# Mutating an antibody Fv against a Rieske domain-containing protein

The target is a Rieske domain-containing protein from Flavobacteriaceae.

Target sequence: MKPYLYLFISLAFMACSKNSVDENCNFIPNIGVNESFNLVFEPFSRLSIGTSIYVPNYGYRGIFITNTGSGYVAFEATDPNHIPSPCSKLTLSGNNAICGCEDANTYNLFTGLPVNNSELRCRLKEYRAEKTGNTLRVYN

Starting Fv, numbered sequentially along each chain: VH: EVQLQESGPSLVKPSQTLSLTCSVTGDSITKGRWSWIRKFPGNKLEYMGYIAARGRTYYHPSLKSRISITRDTSKNQHYLQLSSVTTEDTATYYCANSIPKYWGEGTLVTVSA VL: DIVLTQSPATLSVTPGDSVSLSCRASQSVSMGLHWYQQKSHESPRLLIKYATTLESGIPSRFSGSGSGTDFTLSINSVETEDFGMYFCQQDFDDPLTFGGGTKLEIK

The two are predicted to dock like this:
Amino acid sequence: MKPYLYLFISLAFMACSKNSVDENCNFIPNIGVNESFNLVFEPFSRLSIGTSIYVPNYGYRGIFITNTGSGYVAFEATDPNHIPSPCSKLTLSGNNAICGCEDANTYNLFTGLPVNNSELRCRLKEYRAEKTGNTLRVYN
Amino acid sequence: EVQLQESGPSLVKPSQTLSLTCSVTGDSITKGRWSWIRKFPGNKLEYMGYIAARGRTYYHPSLKSRISITRDTSKNQHYLQLSSVTTEDTATYYCANSIPKYWGEGTLVTVSA
Amino acid sequence: DIVLTQSPATLSVTPGDSVSLSCRASQSVSMGLHWYQQKSHESPRLLIKYATTLESGIPSRFSGSGSGTDFTLSINSVETEDFGMYFCQQDFDDPLTFGGGTKLEIK
């Protein structure tokens, strides 16, 4: 087996749970995000362990950030199980994100997974979130 | 390849209900988003509404009291009903899929006494 | 309602010219703007989705740019098959709306 092929197989294993993209789940425009947030200042100072916040004006309809206790996760505030529309904006409710459409698709903001409908194929669109000191970098 | 075809009457009298059928081939109507869009004389387009994969509907607010979009998954068809029509509802009616990406040929419906 | 204002209403050009068509939104629609072409006696055809993404099967002479309120469809070296109507459409806010169109015609 060629070394280059071995390297690709290795990378696929490391990324298989987080980077798999279903073509039917890729409706949301891929808007670039590369922001550094200061965790000392509002609203990011409210990110205690187990809390989620909404940050407008990044990505397509904003982002959610959650402090999981072991790190930070960031998700797009657009329902991935709809073609984007005005109702498909997700609204923060505790540690859940709820779609404004009639079906009220609901997602866990720790995992990005649907919580109220097992037939939903798509998880939330994720942005990378990396903490260095008091800075949280959110990017894609 | 998804193909869509509108069918129904070309002439409707005022106060009646306009009923159109969209017949779909090449994919299942249980997937994606299925829309009705109309083009008025003078090249004005209006997004009327849609029915989504799980049967959820969206209607343009100005039409909400008069419009119904339904489907029959066994026939792979979706339907437009527009009640209480007036001459201002004269337009070419299109069914469409996705954003929309795929469009039917369109059917001219004239509302006239 | 978000009003999409397209300009010019009519654009007369010679094949080979490069042109830009404008769509201005009355409020920000972010990247939720799409461009369609409609030739005489044909159905609309999606050209550009989400402001900048060229739809599969559309010639590379078409491109889209802009975000927020100001959007441009560019055609590099217009071909004879490009003449017709061009519409922008937003699906960012309710109600979903179309622009009034630009007619691209031969000079």
């Amino acid at each position: 087996m060629k070394p280059y092929l071995y390297l690709f197989i290795s990378l696929a294993f490391m990324a298989c749970s987080k980077n798999s993209v279903d073509e039917n789940c890729n409706f949301i425009p891929n808007i670039g995000v590369n922001e550094s947030f200061n965790l000392v200042f509002e609203p990011f100072s409210r990110l205690s362990i187990g809390t989620s916040i909404y940050v407008p004006n990044y990505g397509y309809r904003g982002i959610f950030i959650t402090n999981t206790g072991s790190g930070y996760v960031a998700f797009e505030a657009t329902d991935p199980n709809h073609i984007p529309s005005p109702c498909s904006k997700l609204t923060l409710s505790g540690n859940n994100a709820i779609c404004g459409c009639e079906d009220a698709n609901t997602y866990n903001l720790f995992t990005g997974l649907p919580v109220n409908n097992s037939e939903l194929r798509c998880r939330l669109k994720e942005y990378r979130a990396e903490k260095t000191g008091n800075t949280l970098r959110v990017y894609n | 390849e998804v193909q869509l075809q509108e069918s129904g009457p070309s002439l409707v009298k005022p106060s009646q209900t306009l009923s159109l059928t969209c017949s779909v081939t090449g994919d299942s109507i249980t997937k994606g988003r299925w829309s009705w869009i109309r083009k008025f004389p003078g090249n004005k387009l209006e997004y009327m509404g849609y029915i989504a994969a799980r049967g959820r509907t969206y209607y343009h607010p100005s039409l909400k009291s008069r419009i119904s979009i339904t489907r029959d998954t066994s026939k792979n068809q979706h339907y437009l009903q527009l009640s209480s029509v007036t001459t201002e509802d004269t337009a070419t009616y299109y069914c469409a899929n996705s954003i929309p990406k795929y469009w039917g040929e369109g059917t001219l419906v004239t509302v006239s006494a | 309602d978000i009003v999409l204002t397209q300009s010019p209403a009519t654009l007369s050009v010679t094949p080979g010219d490069s042109v830009s068509l404008s769509c201005r939104a009355s409020q920000s629609v972010s990247m939720g703007l799409h461009w369609y072409q409609q030739k005489s006696h044909e159905s609309p055809r999606l050209l550009i989705k989400y402001a900048t993404t060229l739809e599969s099967g559309i010639p590379s002479r078409f491109s889209g740019s802009g975000s927020g309120t100001d959007f441009t469809l560019s055609i590099n070296s217009v071909e004879t098959e490009d003449f017709g109507m061009y519409f922008c459409q937003q699906d960012f806010d309710d109600p979903l709306t179309f622009g009034g169109g630009t007619k691209l015609e031969i000079k």

All structures and outcomes here are computed predictions that have not been tested experimentally.

## 1. VH R54H

Predicted binding with VH R54H worsens sharply. R54, in CDR-H2, rests against target D103, whereas the histidine candidate has no reliable placement on the target. Histidine is shorter and mostly neutral, so it probably lacks the reach and charge that suit an acidic neighbour.

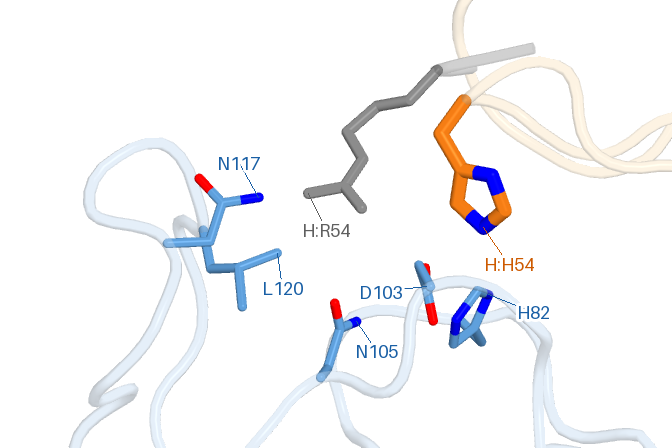
VH R54H near target H82, D103 and N105, with the old side chain gray, the new one orange and target residues blue. Only one of the repeated predictions is pictured each time, with dashes for its possible hydrogen bonds; the text counts only contacts that most of the models share.

## 2. VH S98E

In the VH S98E variant, the modelled bond with the target is about as strong as in the best design so far. Serine and glutamate both only graze target I83 from CDR-H3, so the added charge finds no evident partner. The mutation is not kept.

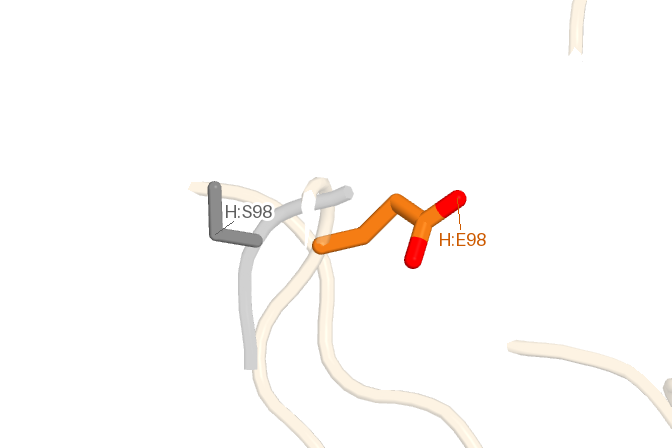
VH S98E, with the old binder overlaid on the new pose and no target residue close enough to draw.

## 3. VH R56K

Introducing VH R56K is expected to leave binding essentially intact. Lysine lies against target E102 just as this CDR-H2 arginine does, which suggests that either long, positive side chain can serve here. With nothing gained, R56 stays.

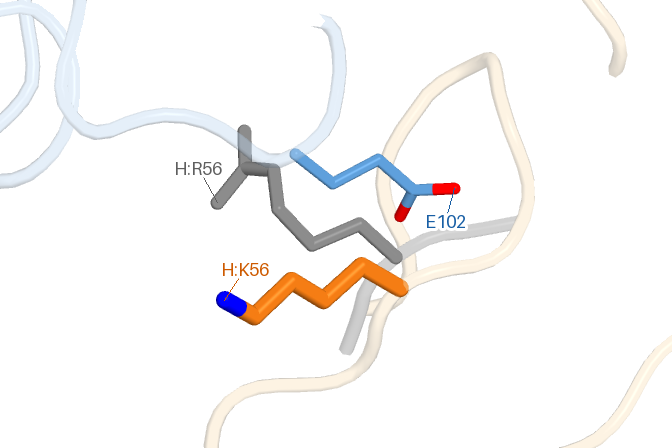
VH R56K beside target E102, with the old binder overlaid on the new pose.

## 4. VH R33Q

If VH R33Q goes ahead, the best design so far is predicted to remain by far the better binder. R33, in CDR-H1, leans on target I83, and with glutamine the complex becomes uncertain. Arginine's long aliphatic stem may matter, although this swap cannot separate length from charge.

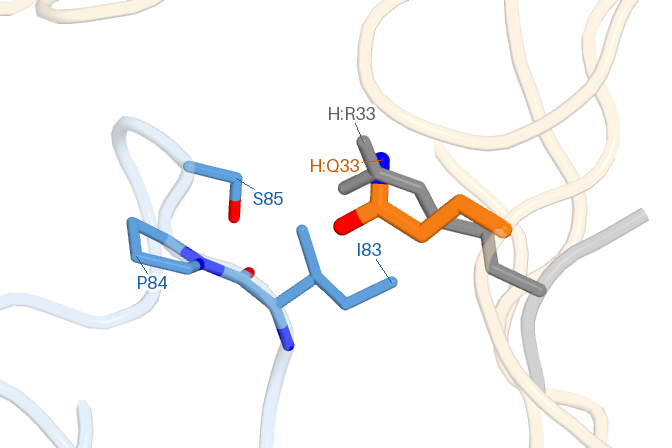
VH R33Q near target I83, P84 and S85.

## 5. VL Y50I

Modelled binding with VL Y50I drops steeply. The CDR-L2 tyrosine sits against target P29 and P84, while isoleucine gives no dependable pose. Flat aromatic rings stack well on prolines, and a branched aliphatic group is probably a poor substitute despite being hydrophobic.

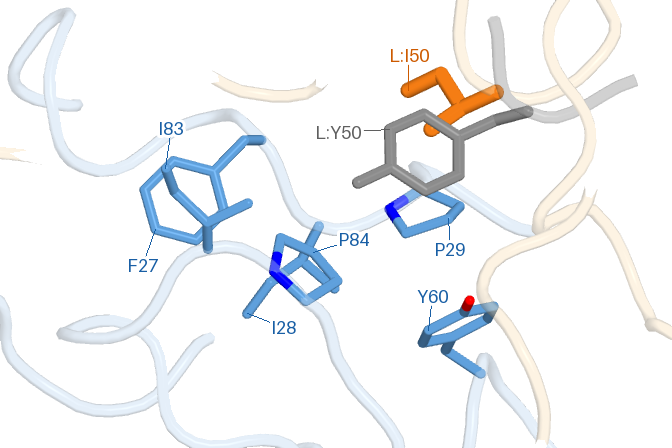
VL Y50I among target residues including P29, I83 and P84.

## 6. VL F92Q

In the VL F92Q variant, the predicted bond with the target is much weaker than in the best design so far. F92, in CDR-L3, nestles against target Y60 and R61 and hydrogen-bonds to R61 through its backbone. Glutamine leaves the docking unresolved. It has the same backbone groups, so the missing ring is the likelier cause.

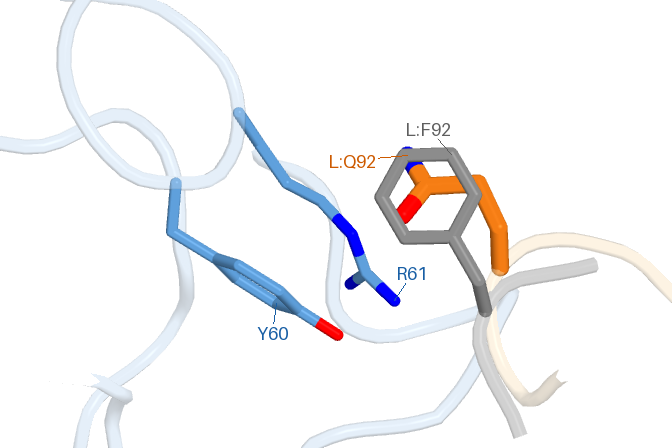
VL F92Q beside target Y60 and R61.

## 7. VL G32A

Introducing VL G32A is predicted to lower binding greatly. This CDR-L1 glycine only brushes target Y60, yet alanine yields no trustworthy complex. So slight a contact does not explain the loss. There may be no room for a methyl group, or the loop may need glycine's backbone freedom.

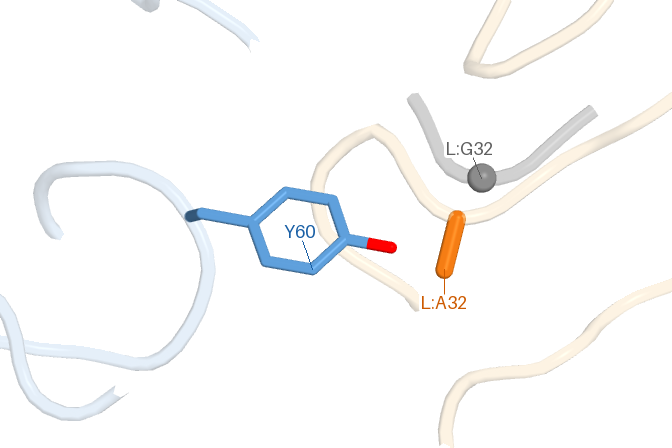
VL G32A next to target Y60.

## 8. VH R54Q

If VH R54Q goes ahead, the best design so far is expected to stay the better binder. Arginine's contact with target D103 again gives way to an uncertain pose, though the setback is smaller than with histidine. Glutamine is flexible and polar but neutral, consistent with a preference for length and positive charge.

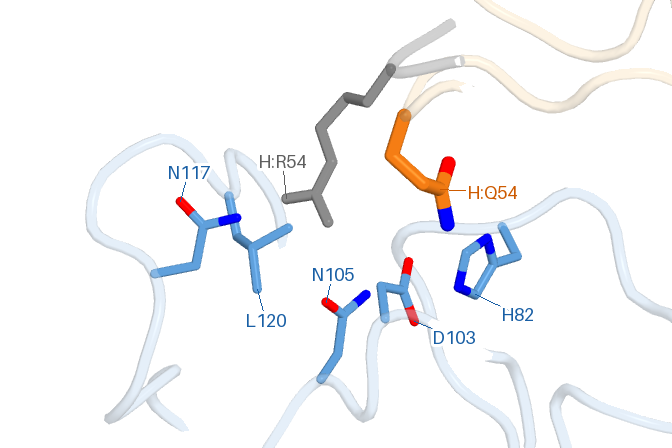
VH R54Q near target H82, D103 and N105, with the variant overlaid on the earlier design's pose.

## 9. VH K101E

Predicted binding with VH K101E improves, and this becomes the best design so far. Neither lysine nor glutamate keeps a stable contact with the target from this CDR-H3 position. Elsewhere, VL S30 gains a hydrogen bond to the backbone of target Y60, while VL Y50 loses contact with target P84. The benefit looks indirect, perhaps because the charge reversal changes how the loop sits.

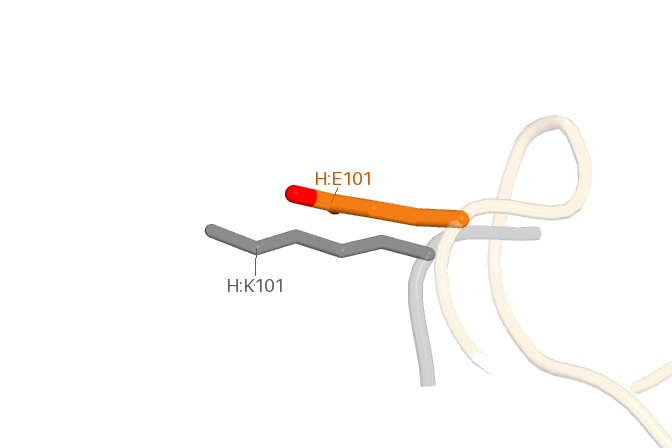
VH K101E, with no target residue close enough to draw.

## 10. VH G32A

In the VH G32A variant, the computed bond with the target is weaker than in the best design so far, which now carries VH K101E. The CDR-H1 glycine skims target I83, and alanine makes no lasting contact. VH R56 trades its hydrogen bond and packing with target H82 for contact with target E102, and VL Y50 regains target P84. These mixed shifts offer no clear explanation, though the methyl group may disturb the loop.

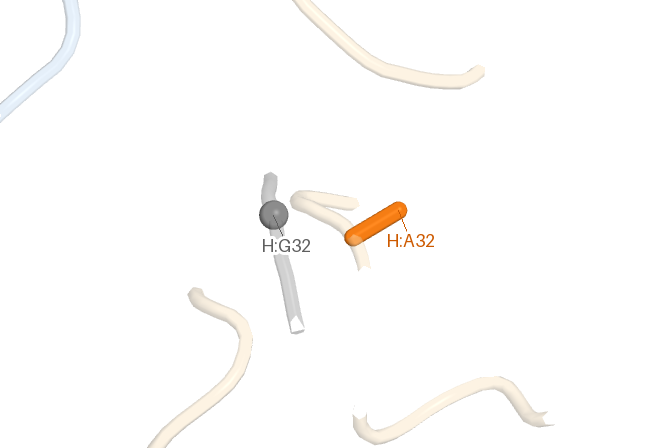
VH G32A, with the old binder overlaid on the new pose and no target residue close enough to draw.

## 11. VL Y50K

Introducing VL Y50K is expected to weaken binding severely. Tyrosine still touches target P29 in the best design so far, but the lysine candidate cannot be placed with confidence. Like isoleucine, lysine has no ring to lay against proline, and it also brings a charge to a largely nonpolar patch.

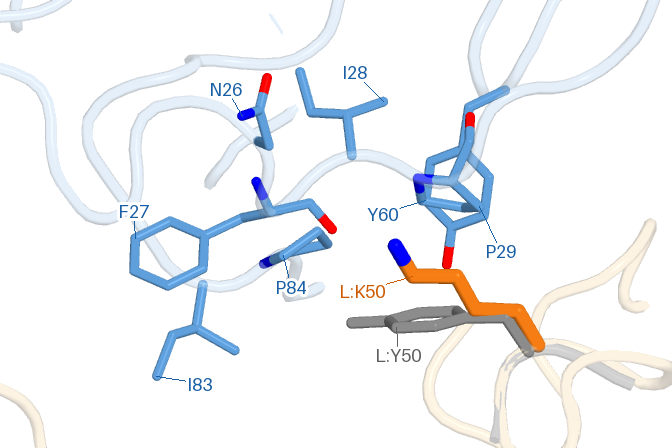
VL Y50K near target P29, I83 and P84, with the variant overlaid on the earlier design's pose.

## 12. VH Y50T

If VH Y50T goes ahead, the best design so far keeps the lead in predicted binding. This CDR-H2 tyrosine has only a glancing contact with target S85, which threonine loses. VH R33 slides from target I83 to S85, VH R56 leaves target H82 and forms a backbone hydrogen bond to target E102, and VH R54 also meets E102. The bulky ring may mainly support the side chains around it.

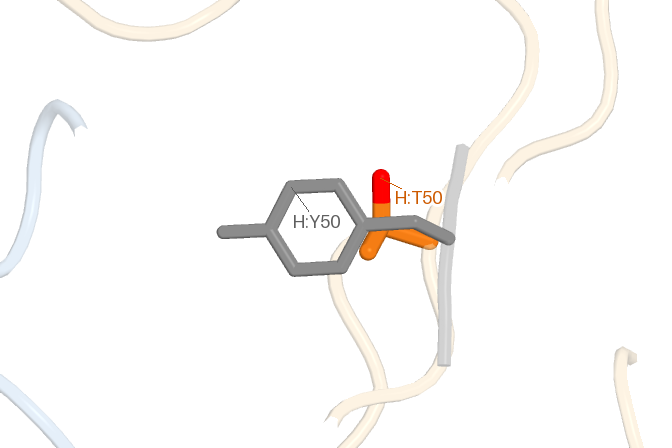
VH Y50T, with the old binder overlaid on the new pose and no target residue close enough to draw.

## 13. VL D91N

Modelled binding with VL D91N improves, so it joins VH K101E in the best design so far. The CDR-L3 aspartate makes only faint contacts with target Y60, R61 and P84 to P86. Asparagine hydrogen-bonds to the backbone of target P84 and packs against S85. This probably works because its amide can donate to a backbone carbonyl, which a charged aspartate cannot do.

The heavy chain adjusts too. VH A53 and R54 gain backbone hydrogen bonds to target E102, and R54 packs against it, while VH R33 lets go of target I83 and VH R56 of target H82.

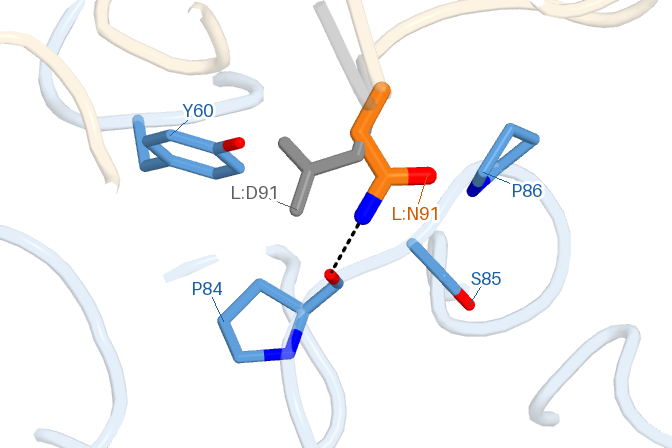
VL D91N with target Y60, P84, S85 and P86.

## 14. VH S98E

In the VH S98E variant, now built on VH K101E + VL D91N, the predicted bond with the target is stronger than in the best design so far. The mutation is carried forward. Glutamate, like serine, merely grazes target I83, and VL N91 stops packing against target S85, so the contacts do not account for the gain. The same mutation made little difference in candidate 2, suggesting that its value depends on the background.

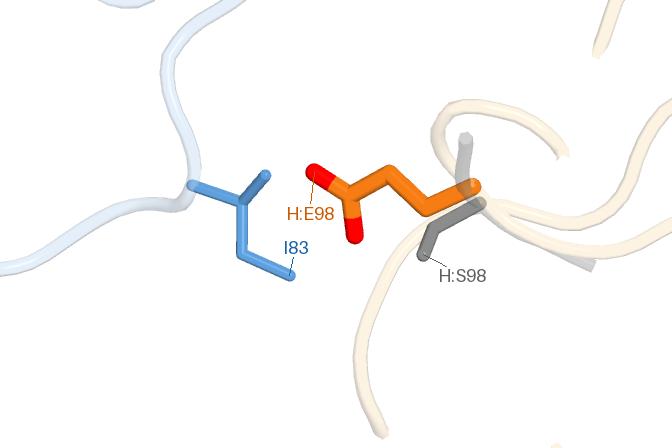
VH S98E beside target I83.

## 15. VH R54S

Introducing VH R54S is predicted to cut binding substantially. R54 now lies against target E102 and D103 and hydrogen-bonds to E102 through its backbone. Serine makes a hydrogen bond to E102 but loses the packing. VH A53 also loses its bond to E102, and VH R56 loses both its bond to the target G100 backbone and its contact with C101. Together with histidine and glutamine, this suggests that a long, positive side chain helps hold CDR-H2 against the acidic stretch.

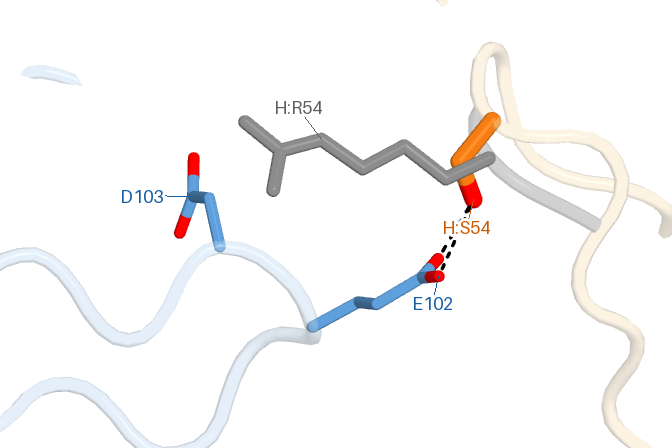
VH R54S beside target E102 and D103.

## 16. VL Y50R

If VL Y50R goes ahead, the best design so far is expected to remain much the better binder. Tyrosine now covers target P29, I83 and P84 and hydrogen-bonds to the P84 backbone. Arginine keeps both prolines but gives up I83 and that bond, instead touching target F27 and bonding to its backbone.

VH G55 gains a backbone hydrogen bond to target E102, but VH R56 loses target C101 and VL S30 loses its bond to target Y60. As with isoleucine and lysine, the likely lesson is that this patch suits tyrosine's ring and hydroxyl.

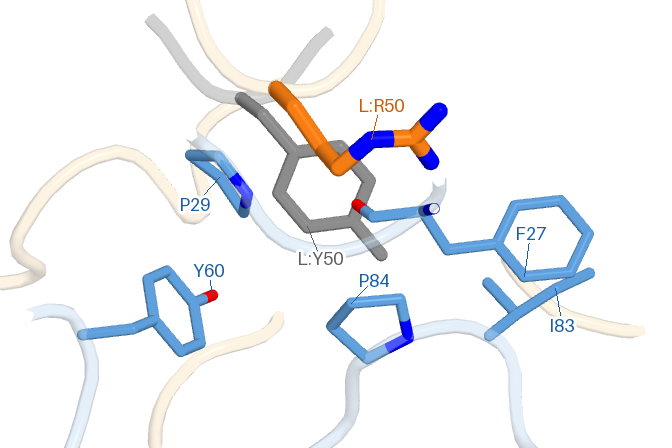
VL Y50R among target F27, P29, Y60, I83 and P84.

## What this target wants from a binder

The best design overall is VH S98E + VH K101E + VL D91N. It is predicted to bind far better than the starting Fv, with a confidently modelled interface.

Its sequence: VH: EVQLQESGPSLVKPSQTLSLTCSVTGDSITKGRWSWIRKFPGNKLEYMGYIAARGRTYYHPSLKSRISITRDTSKNQHYLQLSSVTTEDTATYYCANEIPEYWGEGTLVTVSA VL: DIVLTQSPATLSVTPGDSVSLSCRASQSVSMGLHWYQQKSHESPRLLIKYATTLESGIPSRFSGSGSGTDFTLSINSVETEDFGMYFCQQNFDDPLTFGGGTKLEIK

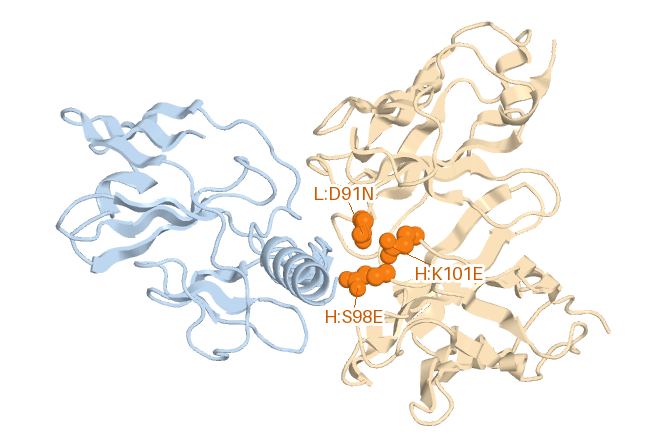
The whole final complex, with the target pale blue, the binder pale orange and side chains that differ from the start as orange spheres.

On the light chain, the predictions favor aromatic rings: VL Y50 against target P29, I83 and P84, and VL F92 against target Y60 and R61. At VL 91 they favor a neutral amide that can bond to the target P84 backbone. Untested supporting contacts come from VL S30 on target Y60, VL M31 on target P29, I31 and Y60, VL D94 and L96 on target P86, and a salt bridge from VL D93 to target R61.

On the heavy chain, they favor long, positive side chains. VH R54 meets target E102 and D103, VH R56 runs along target G100 to E102, and VH R33 hydrogen-bonds to target S85. Lysine is tolerated at VH 56, at least in the starting design. Glutamates at VH 98 and 101 appear to help indirectly, with E98 helping only once the other two mutations are present.

The predictions argue against shorter, neutral residues at VH 33 or 54, removing the rings at VL 50, VL 92 or VH 50, and adding even a methyl group to G32 in either chain.